The surface this binder covers spans a short helix, several strands and the neighbouring loops of an archaeal N-acetyltransferase. It mixes greasy side chains with charged ones and exposed backbone. The structures and outcomes described here all come from computation, and nothing is measured.

The target sequence: MNLNWVIGLAPKDLDPLWSQAVIDLFMTETKEKYLTSTLRSLPVEPWAANLFLVDGTGPENLQGLMWTSKLSPEIIRVVAFVIRSELQGNGWGSQCWGHFVTAAKQSGFSMVQLEVRSENTRAIEFYKRRGLEVITQIKGYYKSGLGLMMRGPI

The starting binder, a 90-residue minibinder: MREVSISREYKHYLKRQLKKFLKKFRDFFGDDDDDDDDDLDDFIEEVLKDPDLALKVLRKARKAVKKVGNEELLQQLNILKRFFIGYFFF

Backbone model:
């Protein structure tokens, strides 16, 4: 595969084929099941840090995505950050984060916030290496158990 | 950390999603009572001021929706929960 991070579609701009590709990715990697109408309602605006990992131009090879939402003038929230598990550990997440940080800084953000399952130690370590810290625990946020809220500078 | 207000856009999105959900929830659970929108808006403002009330409302709504198996409402609740977390823990 010849994979690249590209500026991706916002949820409201997904056509049916792209919607299905995103739904499949979320189901496979996070066990979150989305209806098309619900997915398209996510309040993520189009911008340069909405990123898709693709091989080619169509949805059939979608391998990862990042969607973000403005929480405040200074804080951007990562709403979704998913990479196929067989591609993890190969630098794709670091590359995405680099693109995200560049775009977020250019837009005036100085902090990032996100939520992660407490069991997802790989993701927690990834975020800790990028300067995020656990700031609170969240009961009932995830169906499977305890969630962690992490925040840090970008 | 210096105090920073949550963005007007984020609060606006949350209010809109909560109102949309509450209207659908009311319609689905069989009450065609014509509660006026001012009462709903007042309730939304109260929920946004009180994280314990917000979580209680979401839990109760989720339990009722899950019992009847309405997947669309359940997913809207999951989206609302994601945005309440950002709102209250900012």
């Amino acid at each position: 595969m010849n994979l690249n991070w590209v500026i991706g579609l916002a949820p409201k701009d997904l056509d049916p084929l792209w919607s299905q590709a995103v739904i499949d990715l979320f189901m496979t990697e996070t066990k979150e099941k989305y209806l098309t109408s619900t997915l398209r309602s996510l309040p993520v605006e189009p911008w340069a840090a909405n990123l898709f990992l693709v091989d080619g131009t169509g949805p059939e090879n979608l391998q990862g995505l990042m969607w973000t939402s403005k929480l405040s003038p200074e804080i951007i929230r990562v709403v979704a950050f998913v990479i196929r598990s067989e591609l993890q550990g190969n630098g794709w997440g670091s590359q995405c984060w680099g693109h995200f940080v560049t775009a977020a800084k250019q837009s005036g953000f100085s902090m990032v916030q996100l939520e992660v399952r407490s069991e997802n130690t790989r993701a927690i370590e990834f975020y800790k290496r990028r300067g995020l810290e656990v700031i609170t625990q969240i009961k009932g946020y995830y169906k499977s158990g305890l969630g962690l809220m992490m925040r840090g500078p970008i | 950390m210096r105090e920073v207000s949550i963005s007007r856009e984020y609060k606006h999105y949350l209010k809109r999603q909560l109102k949309k959900f509450l209207k659908k929830f009311r319609d689905f659970f069989g009450d065609d009572d014509d509660d006026d929108d001012d009462d709903l808006d007042d309730f939304i403002e109260e929920v946004l001021k009180d994280p314990d009330l917000a979580l209680k409302v979401l839990r109760k709504a989720r339990k009722a929706v899950k019992k009847v198996g309405n997947e669309e409402l359940l997913q809207q609740l999951n989206i609302l929960k994601r945005f309440f977390i950002g709102y209250f823990f900012f």

Every mutation is in the binder, and each design is compared with the baseline, the best design so far.

Problem: True or false: the E71Q, R82Q variant is predicted to bind less tightly than the starting binder.

Solution: True, it is predicted to bind less tightly. Both mutations remove a charge from the fourth helix. Neither this design nor the start docks convincingly, so contacts cannot explain the difference.

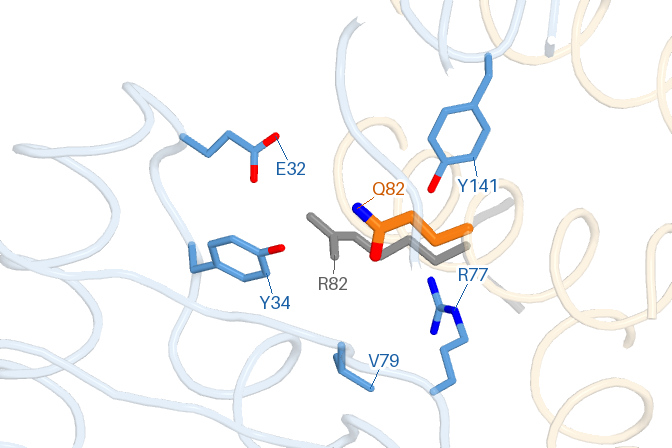
R82Q near target Glu32, Arg77 and Tyr141, with the old side chain gray, the new one orange and target residues blue. Here and below, any dashes link polar atoms that lie close in one sampled model; only those that persist from model to model count as bonds in the text.

Problem: What would you expect from applying G86V and F90N?

Solution: Expect much stronger binding, with a credible pose emerging. Val86, in the fourth helix, packs against target Leu71 and Arg77, offering a greasy side chain where glycine has none. Asn90, at the chain's end, hydrogen-bonds to target Arg151. Either mutation could be responsible, and both enter the baseline.

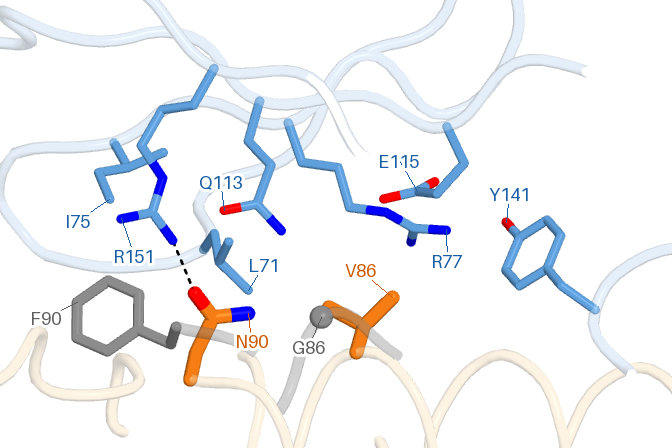
F90N and G86V with target Leu71, Arg77 and Arg151.

Problem: Do Y10F, K81S and N90L hurt binding?

Solution: Yes, predicted binding suffers badly, and the pose is lost. In the baseline, first-helix Tyr10 rests on target Leu71, and fourth-helix Lys81 hydrogen-bonds to the backbone of target Gly140. Serine may be too short to reach it, and leucine cannot repeat Asn90's hydrogen bond.

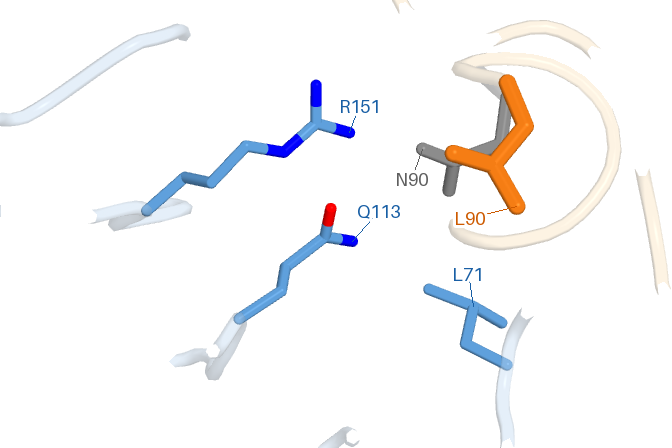
N90L with target Leu71, Gln113 and Arg151.

Problem: What's the call on I6M, Y13R, E72M and N90Q: keep, cut or indifferent?

Solution: Cut; modelled binding is far worse, with no reliable docking. Four contacts change at once: Ile6 on target Leu71, Tyr13 on target Ser41 through Pro43, Glu72 on target Leu35 and Ser37, and Asn90 on target Arg151. The blame cannot be divided.

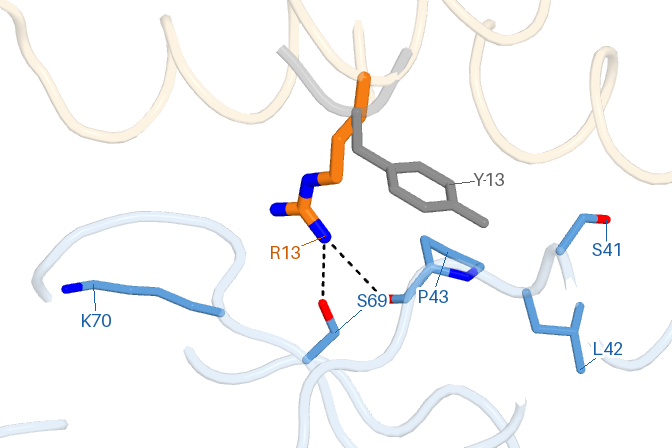
Y13R with target Ser41, Leu42 and Pro43.

Problem: Do S5D, Y10G, E72Q and I85K cost us anything?

Solution: Yes, a great deal of predicted binding, along with the pose. Ser5 only grazes the target, while Glu72 hydrogen-bonds to target Ser37. Likelier culprits are glycine, which strips away the ring on target Leu71, and lysine, which puts a charge where Ile85 meets target Ile138 and Tyr141.

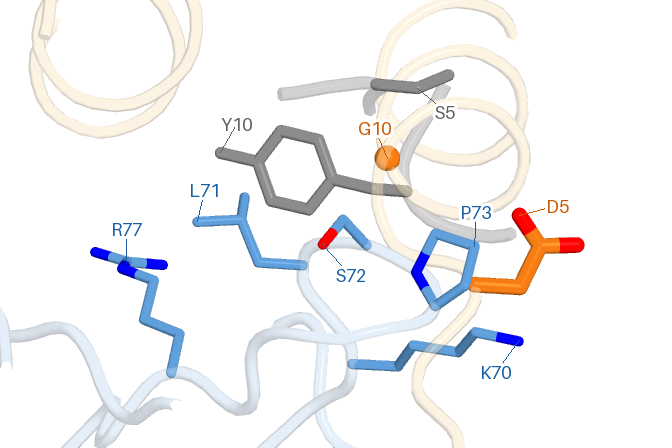
S5D and Y10G, laid onto the baseline pose, near target Leu71, Ser72 and Pro73.

Problem: Are S5G, R82Y and I85R tolerated without loss of affinity?

Solution: No, computed affinity falls sharply and no dependable pose remains. Baseline Arg82 forms a salt bridge with target Glu32 and a hydrogen bond to the backbone of target Tyr141. Tyrosine cannot supply that charge, and arginine probably suits Ile85's greasy site poorly. Ser5 has little contact to lose.

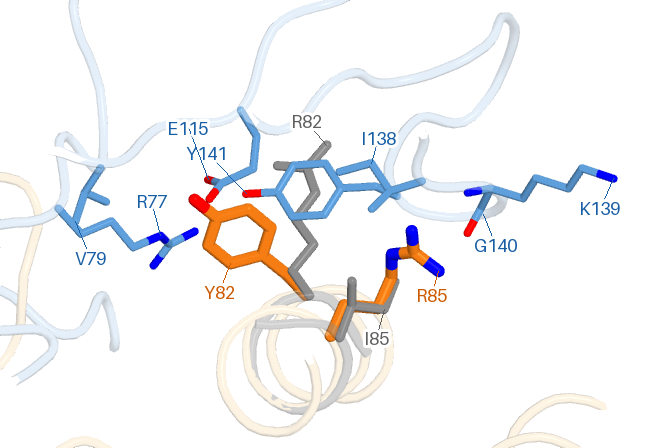
R82Y and I85R, laid onto the baseline pose, near target Ile138, Gly140 and Tyr141.

Problem: True or false: the Y10F, Y13H, Q17N, D27K variant is predicted to bind less tightly than the baseline.

Solution: False; it is predicted to bind more tightly, and all four first-helix mutations carry forward. Phe10 still packs on target Leu71, so the hydroxyl seems dispensable. His13 keeps target Pro43, gives up Ser41 and Leu42, and hydrogen-bonds to Glu45. Asn17 hydrogen-bonds to both the side chain and backbone of target Ser41, which Gln17 only brushes. Position 27 makes no lasting contact. The new polar pairings plausibly drive the gain.

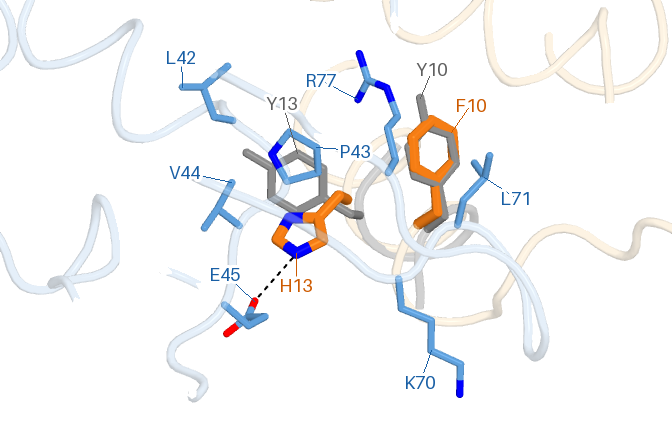
Y13H and Y10F with target Pro43, Glu45 and Leu71.

Problem: What should we expect from S5F and R82M?

Solution: Expect much weaker binding. Phe5, like serine, only skims the target. Met82 packs against target Pro43, Arg77 and Tyr141, but loses the Glu32 salt bridge and the backbone hydrogen bond. Extra packing apparently cannot replace those polar links.

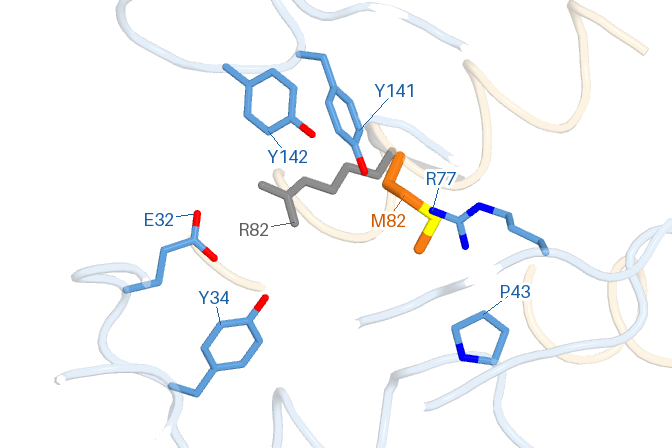
R82M with target Glu32, Pro43, Arg77 and Tyr141.

Problem: Do V4S and N90D hurt binding?

Solution: No, predicted binding is essentially unchanged, and the baseline stays. Ser4 loses valine's contact with target Ile75, and Asp90 loses the hydrogen bond to target Arg151 despite its complementary charge. Neither contact seems essential.

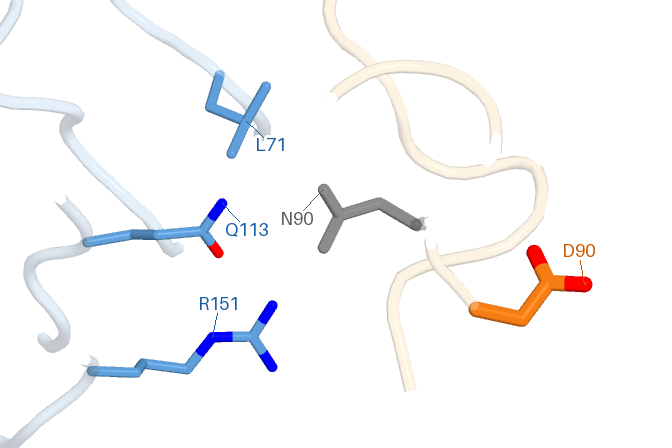
N90D with target Leu71, Gln113 and Arg151.

Problem: Keep, cut or indifferent on F10V and K81P?

Solution: Cut; modelled binding drops steeply and the docking becomes uncertain. Valine offers target Leu71 less surface than Phe10's ring. Proline removes Lys81's hydrogen bond to target Gly140 and may also kink the fourth helix.

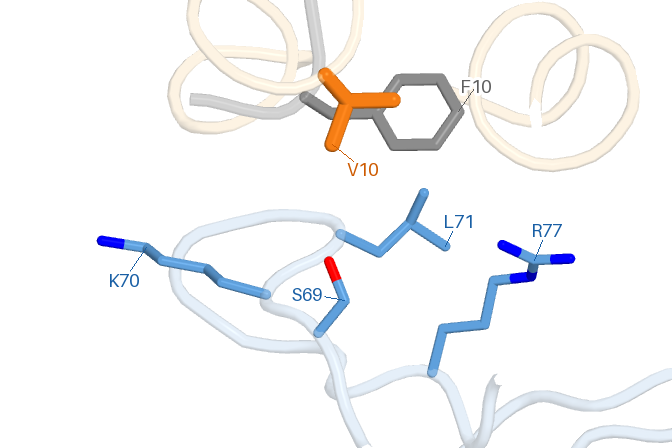
F10V with target Lys70, Leu71 and Arg77.

Problem: Is there a binding cost to E71L and V86W?

Solution: Yes, a large predicted one, and no convincing pose survives. The binder's Glu71 hardly meets target Leu35, whereas Val86 sits against target Leu71 and Arg77. Tryptophan may simply be too bulky there.

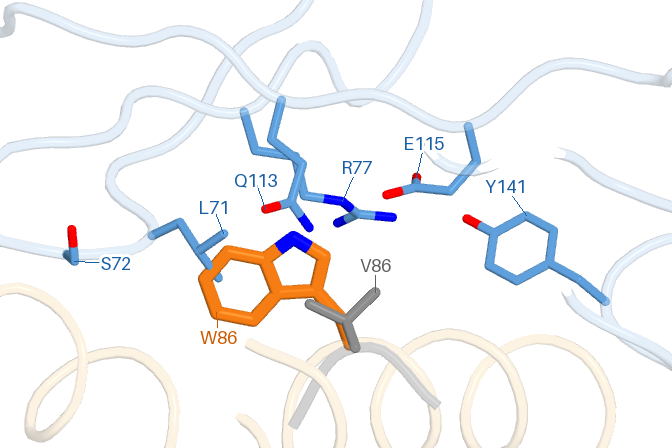
V86W, laid onto the baseline pose, near target Leu71, Arg77 and Tyr141.

Problem: Does affinity hold with N17R, E72T, I79Y and F83Y?

Solution: No, computed affinity plunges and the pose goes with it. The mutations replace Asn17 and Glu72, which hydrogen-bond to target Ser41 and Ser37, and enlarge Ile79 and Phe83, which rest on target Thr38 and Pro43. Crowding around the target's short helix is one possible cause.

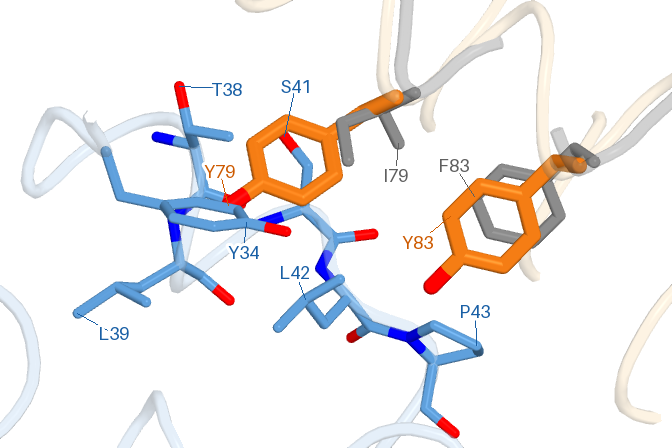
I79Y and F83Y, laid onto the baseline pose, near target Thr38, Ser41 and Pro43.

Problem: True or false: the V4I, S5E, F89A variant is predicted to bind less tightly than the baseline.

Solution: False; predicted binding is tighter, and all three join the baseline. In the opening loop, Ile4 keeps the contact with target Ile75 and Glu5 remains peripheral. Ala89 retains target Met149 but sheds phenylalanine's contacts with Ile135 and Thr136. Meanwhile Ile85 gains target Gly140, and Val86 leaves target Leu71. The fourth helix may settle differently, though the contacts do not clearly explain the gain.

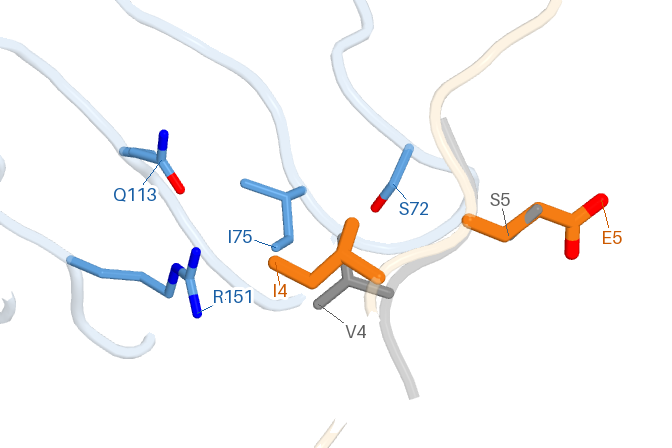
V4I and S5E with target Ser72 and Ile75.

Problem: What would you expect from I4V, E9D, Q75E and I79Q?

Solution: Expect weaker binding. Val4 still touches target Ile75, but the shorter Asp9 loses target Lys70. The binder's Gln75 hydrogen-bonds to target Thr38 and the backbone of Lys33 and Leu35. Glutamate, lacking the amide's hydrogen donor, trades that network for a salt bridge with target Lys143, seemingly a poor exchange. Gln79 keeps target Thr38 but loses Ser41, with which Asn17 also drops a hydrogen bond.

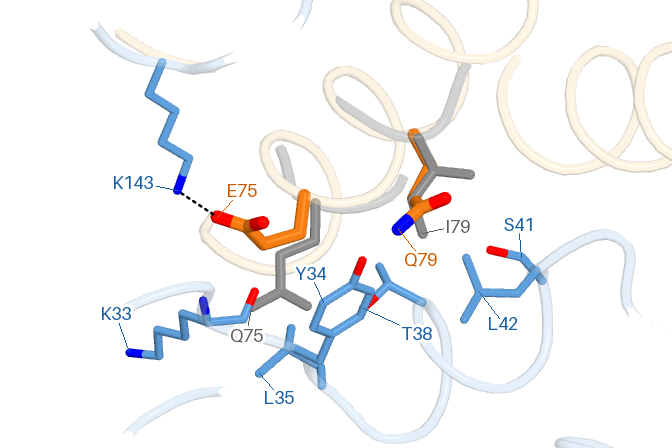
Q75E and I79Q with target Lys33, Leu35, Thr38 and Lys143.

Problem: Do I4M, E71L and V86A hurt binding?

Solution: Yes, predicted binding is much worse. Met4 leaves target Ile75, the binder's Leu71 stays marginal, and Ala86 still touches target Arg77. Elsewhere, Ile79 gains target Leu42, but Lys81 stops packing on target Gly140. Arg82 loses its salt bridge and backbone hydrogen bond and approaches the like-charged target Arg77. Valine's bulk may help hold this helix in position.

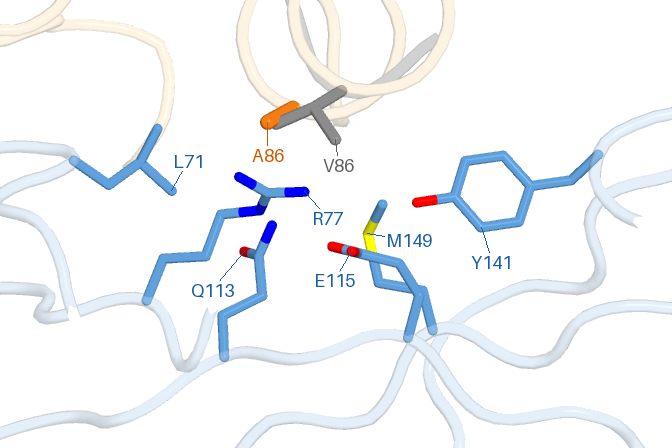
V86A with target Leu71, Arg77 and Tyr141.

Problem: What's the call on I6V, S7G and I85V: keep, cut or indifferent?

Solution: Cut; modelled binding worsens. Val6 falls short of target Leu71. Gly7 loses serine's hydrogen bonds to the backbone of target Lys70 and Leu71, perhaps because the loop loosens. Val85 keeps target Ile138 and Tyr141 but not Gly140, and Arg82 ends up near another positive charge, target Arg117.

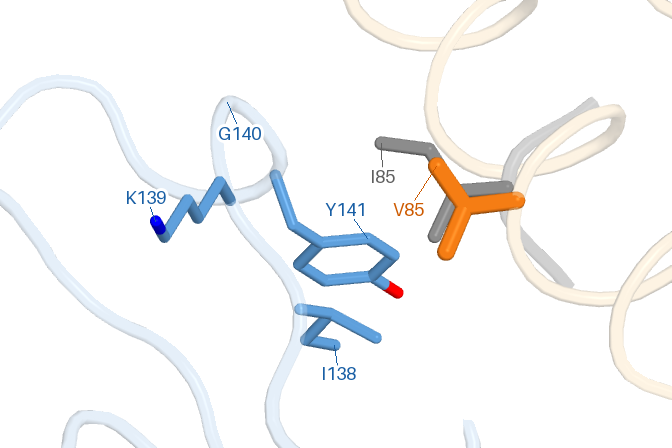
I85V with target Ile138, Gly140 and Tyr141.

Problem: Do R26F and D33G cost any binding?

Solution: No, predicted binding holds, and the baseline is unchanged. These binder positions, in the first helix and a loop, make no sustained target contact before or after, which probably explains the indifference.

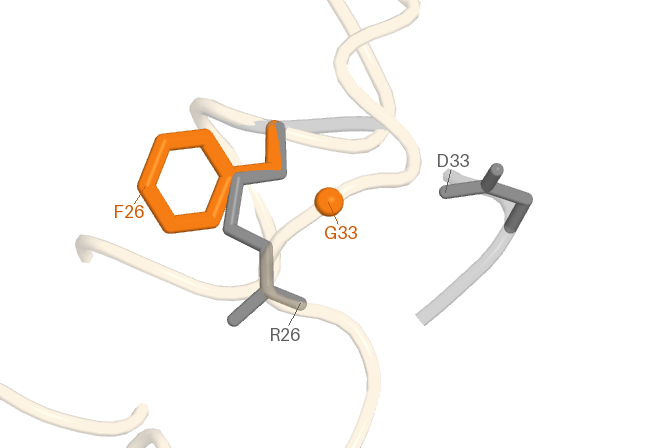
R26F and D33G, with no target residue close enough to draw.

Problem: Are I4M, I79V, F83M and V86T tolerated without loss of affinity?

Solution: No, computed affinity declines. Met4 touches target Ser72 and Ile75, Met83 keeps target Pro43, Thr86 meets target Leu71 and Arg77, and Glu9 gains target Glu45. However, the smaller Val79 only grazes target Thr38 and Ser41, Asn17 drops a hydrogen bond to that serine, and Ile85 loses target Gly140. Looser packing on the short helix may outweigh the additions.

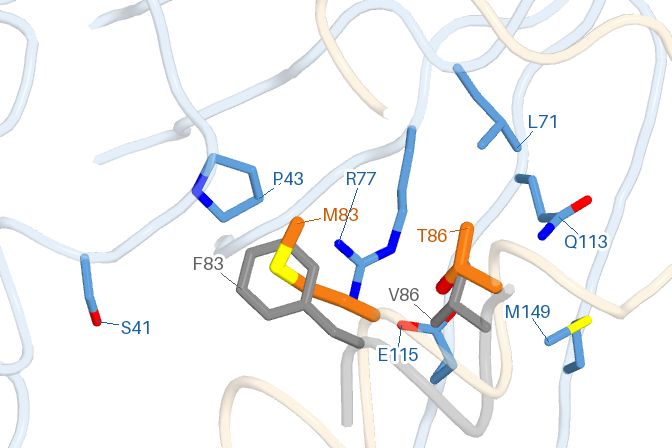
V86T and F83M with target Pro43, Leu71 and Arg77.

The best design overall carries V4I, S5E, Y10F, Y13H, Q17N, D27K, G86V, F89A and F90N. It docks with confidence and is predicted to bind far better than the start.

Its sequence: MREIEISREFKHHLKRNLKKFLKKFRKFFGDDDDDDDDDLDDFIEEVLKDPDLALKVLRKARKAVKKVGNEELLQQLNILKRFFIVYFAN

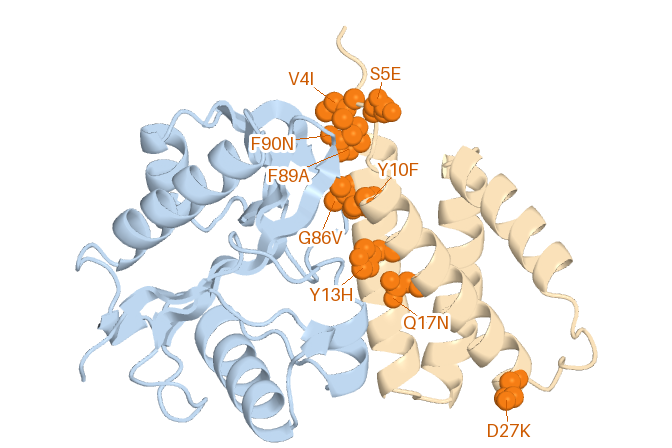
The final complex, with the target pale blue, the binder pale orange and side chains that differ from the start as orange spheres.

So what does this target want? Most mutations come in groups, so the lessons are inferences. On the binder's fourth helix, the predictions favor Arg82 for target Glu32 and Tyr141, Lys81 for target Gly140, and Gln75 and Glu72 for hydrogen bonds around target Lys33 through Thr38. Between these polar anchors they favor hydrophobic side chains of the right size: Ile79, Phe83, Ile85 and Val86, with a small residue sufficient at 89.

Near the binder's N-terminus, they favor Ile6 and an aromatic ring at 10 against target Leu71, Ser7 pairing with the target backbone, and His13 and Asn17 hydrogen-bonding to target Glu45 and Ser41. Binder positions 4, 26, 33 and 90 allow some variation. The predictions argue against removing the charge at 82, adding one at 85, shrinking the ring at 10, or moving far from valine's size at 86.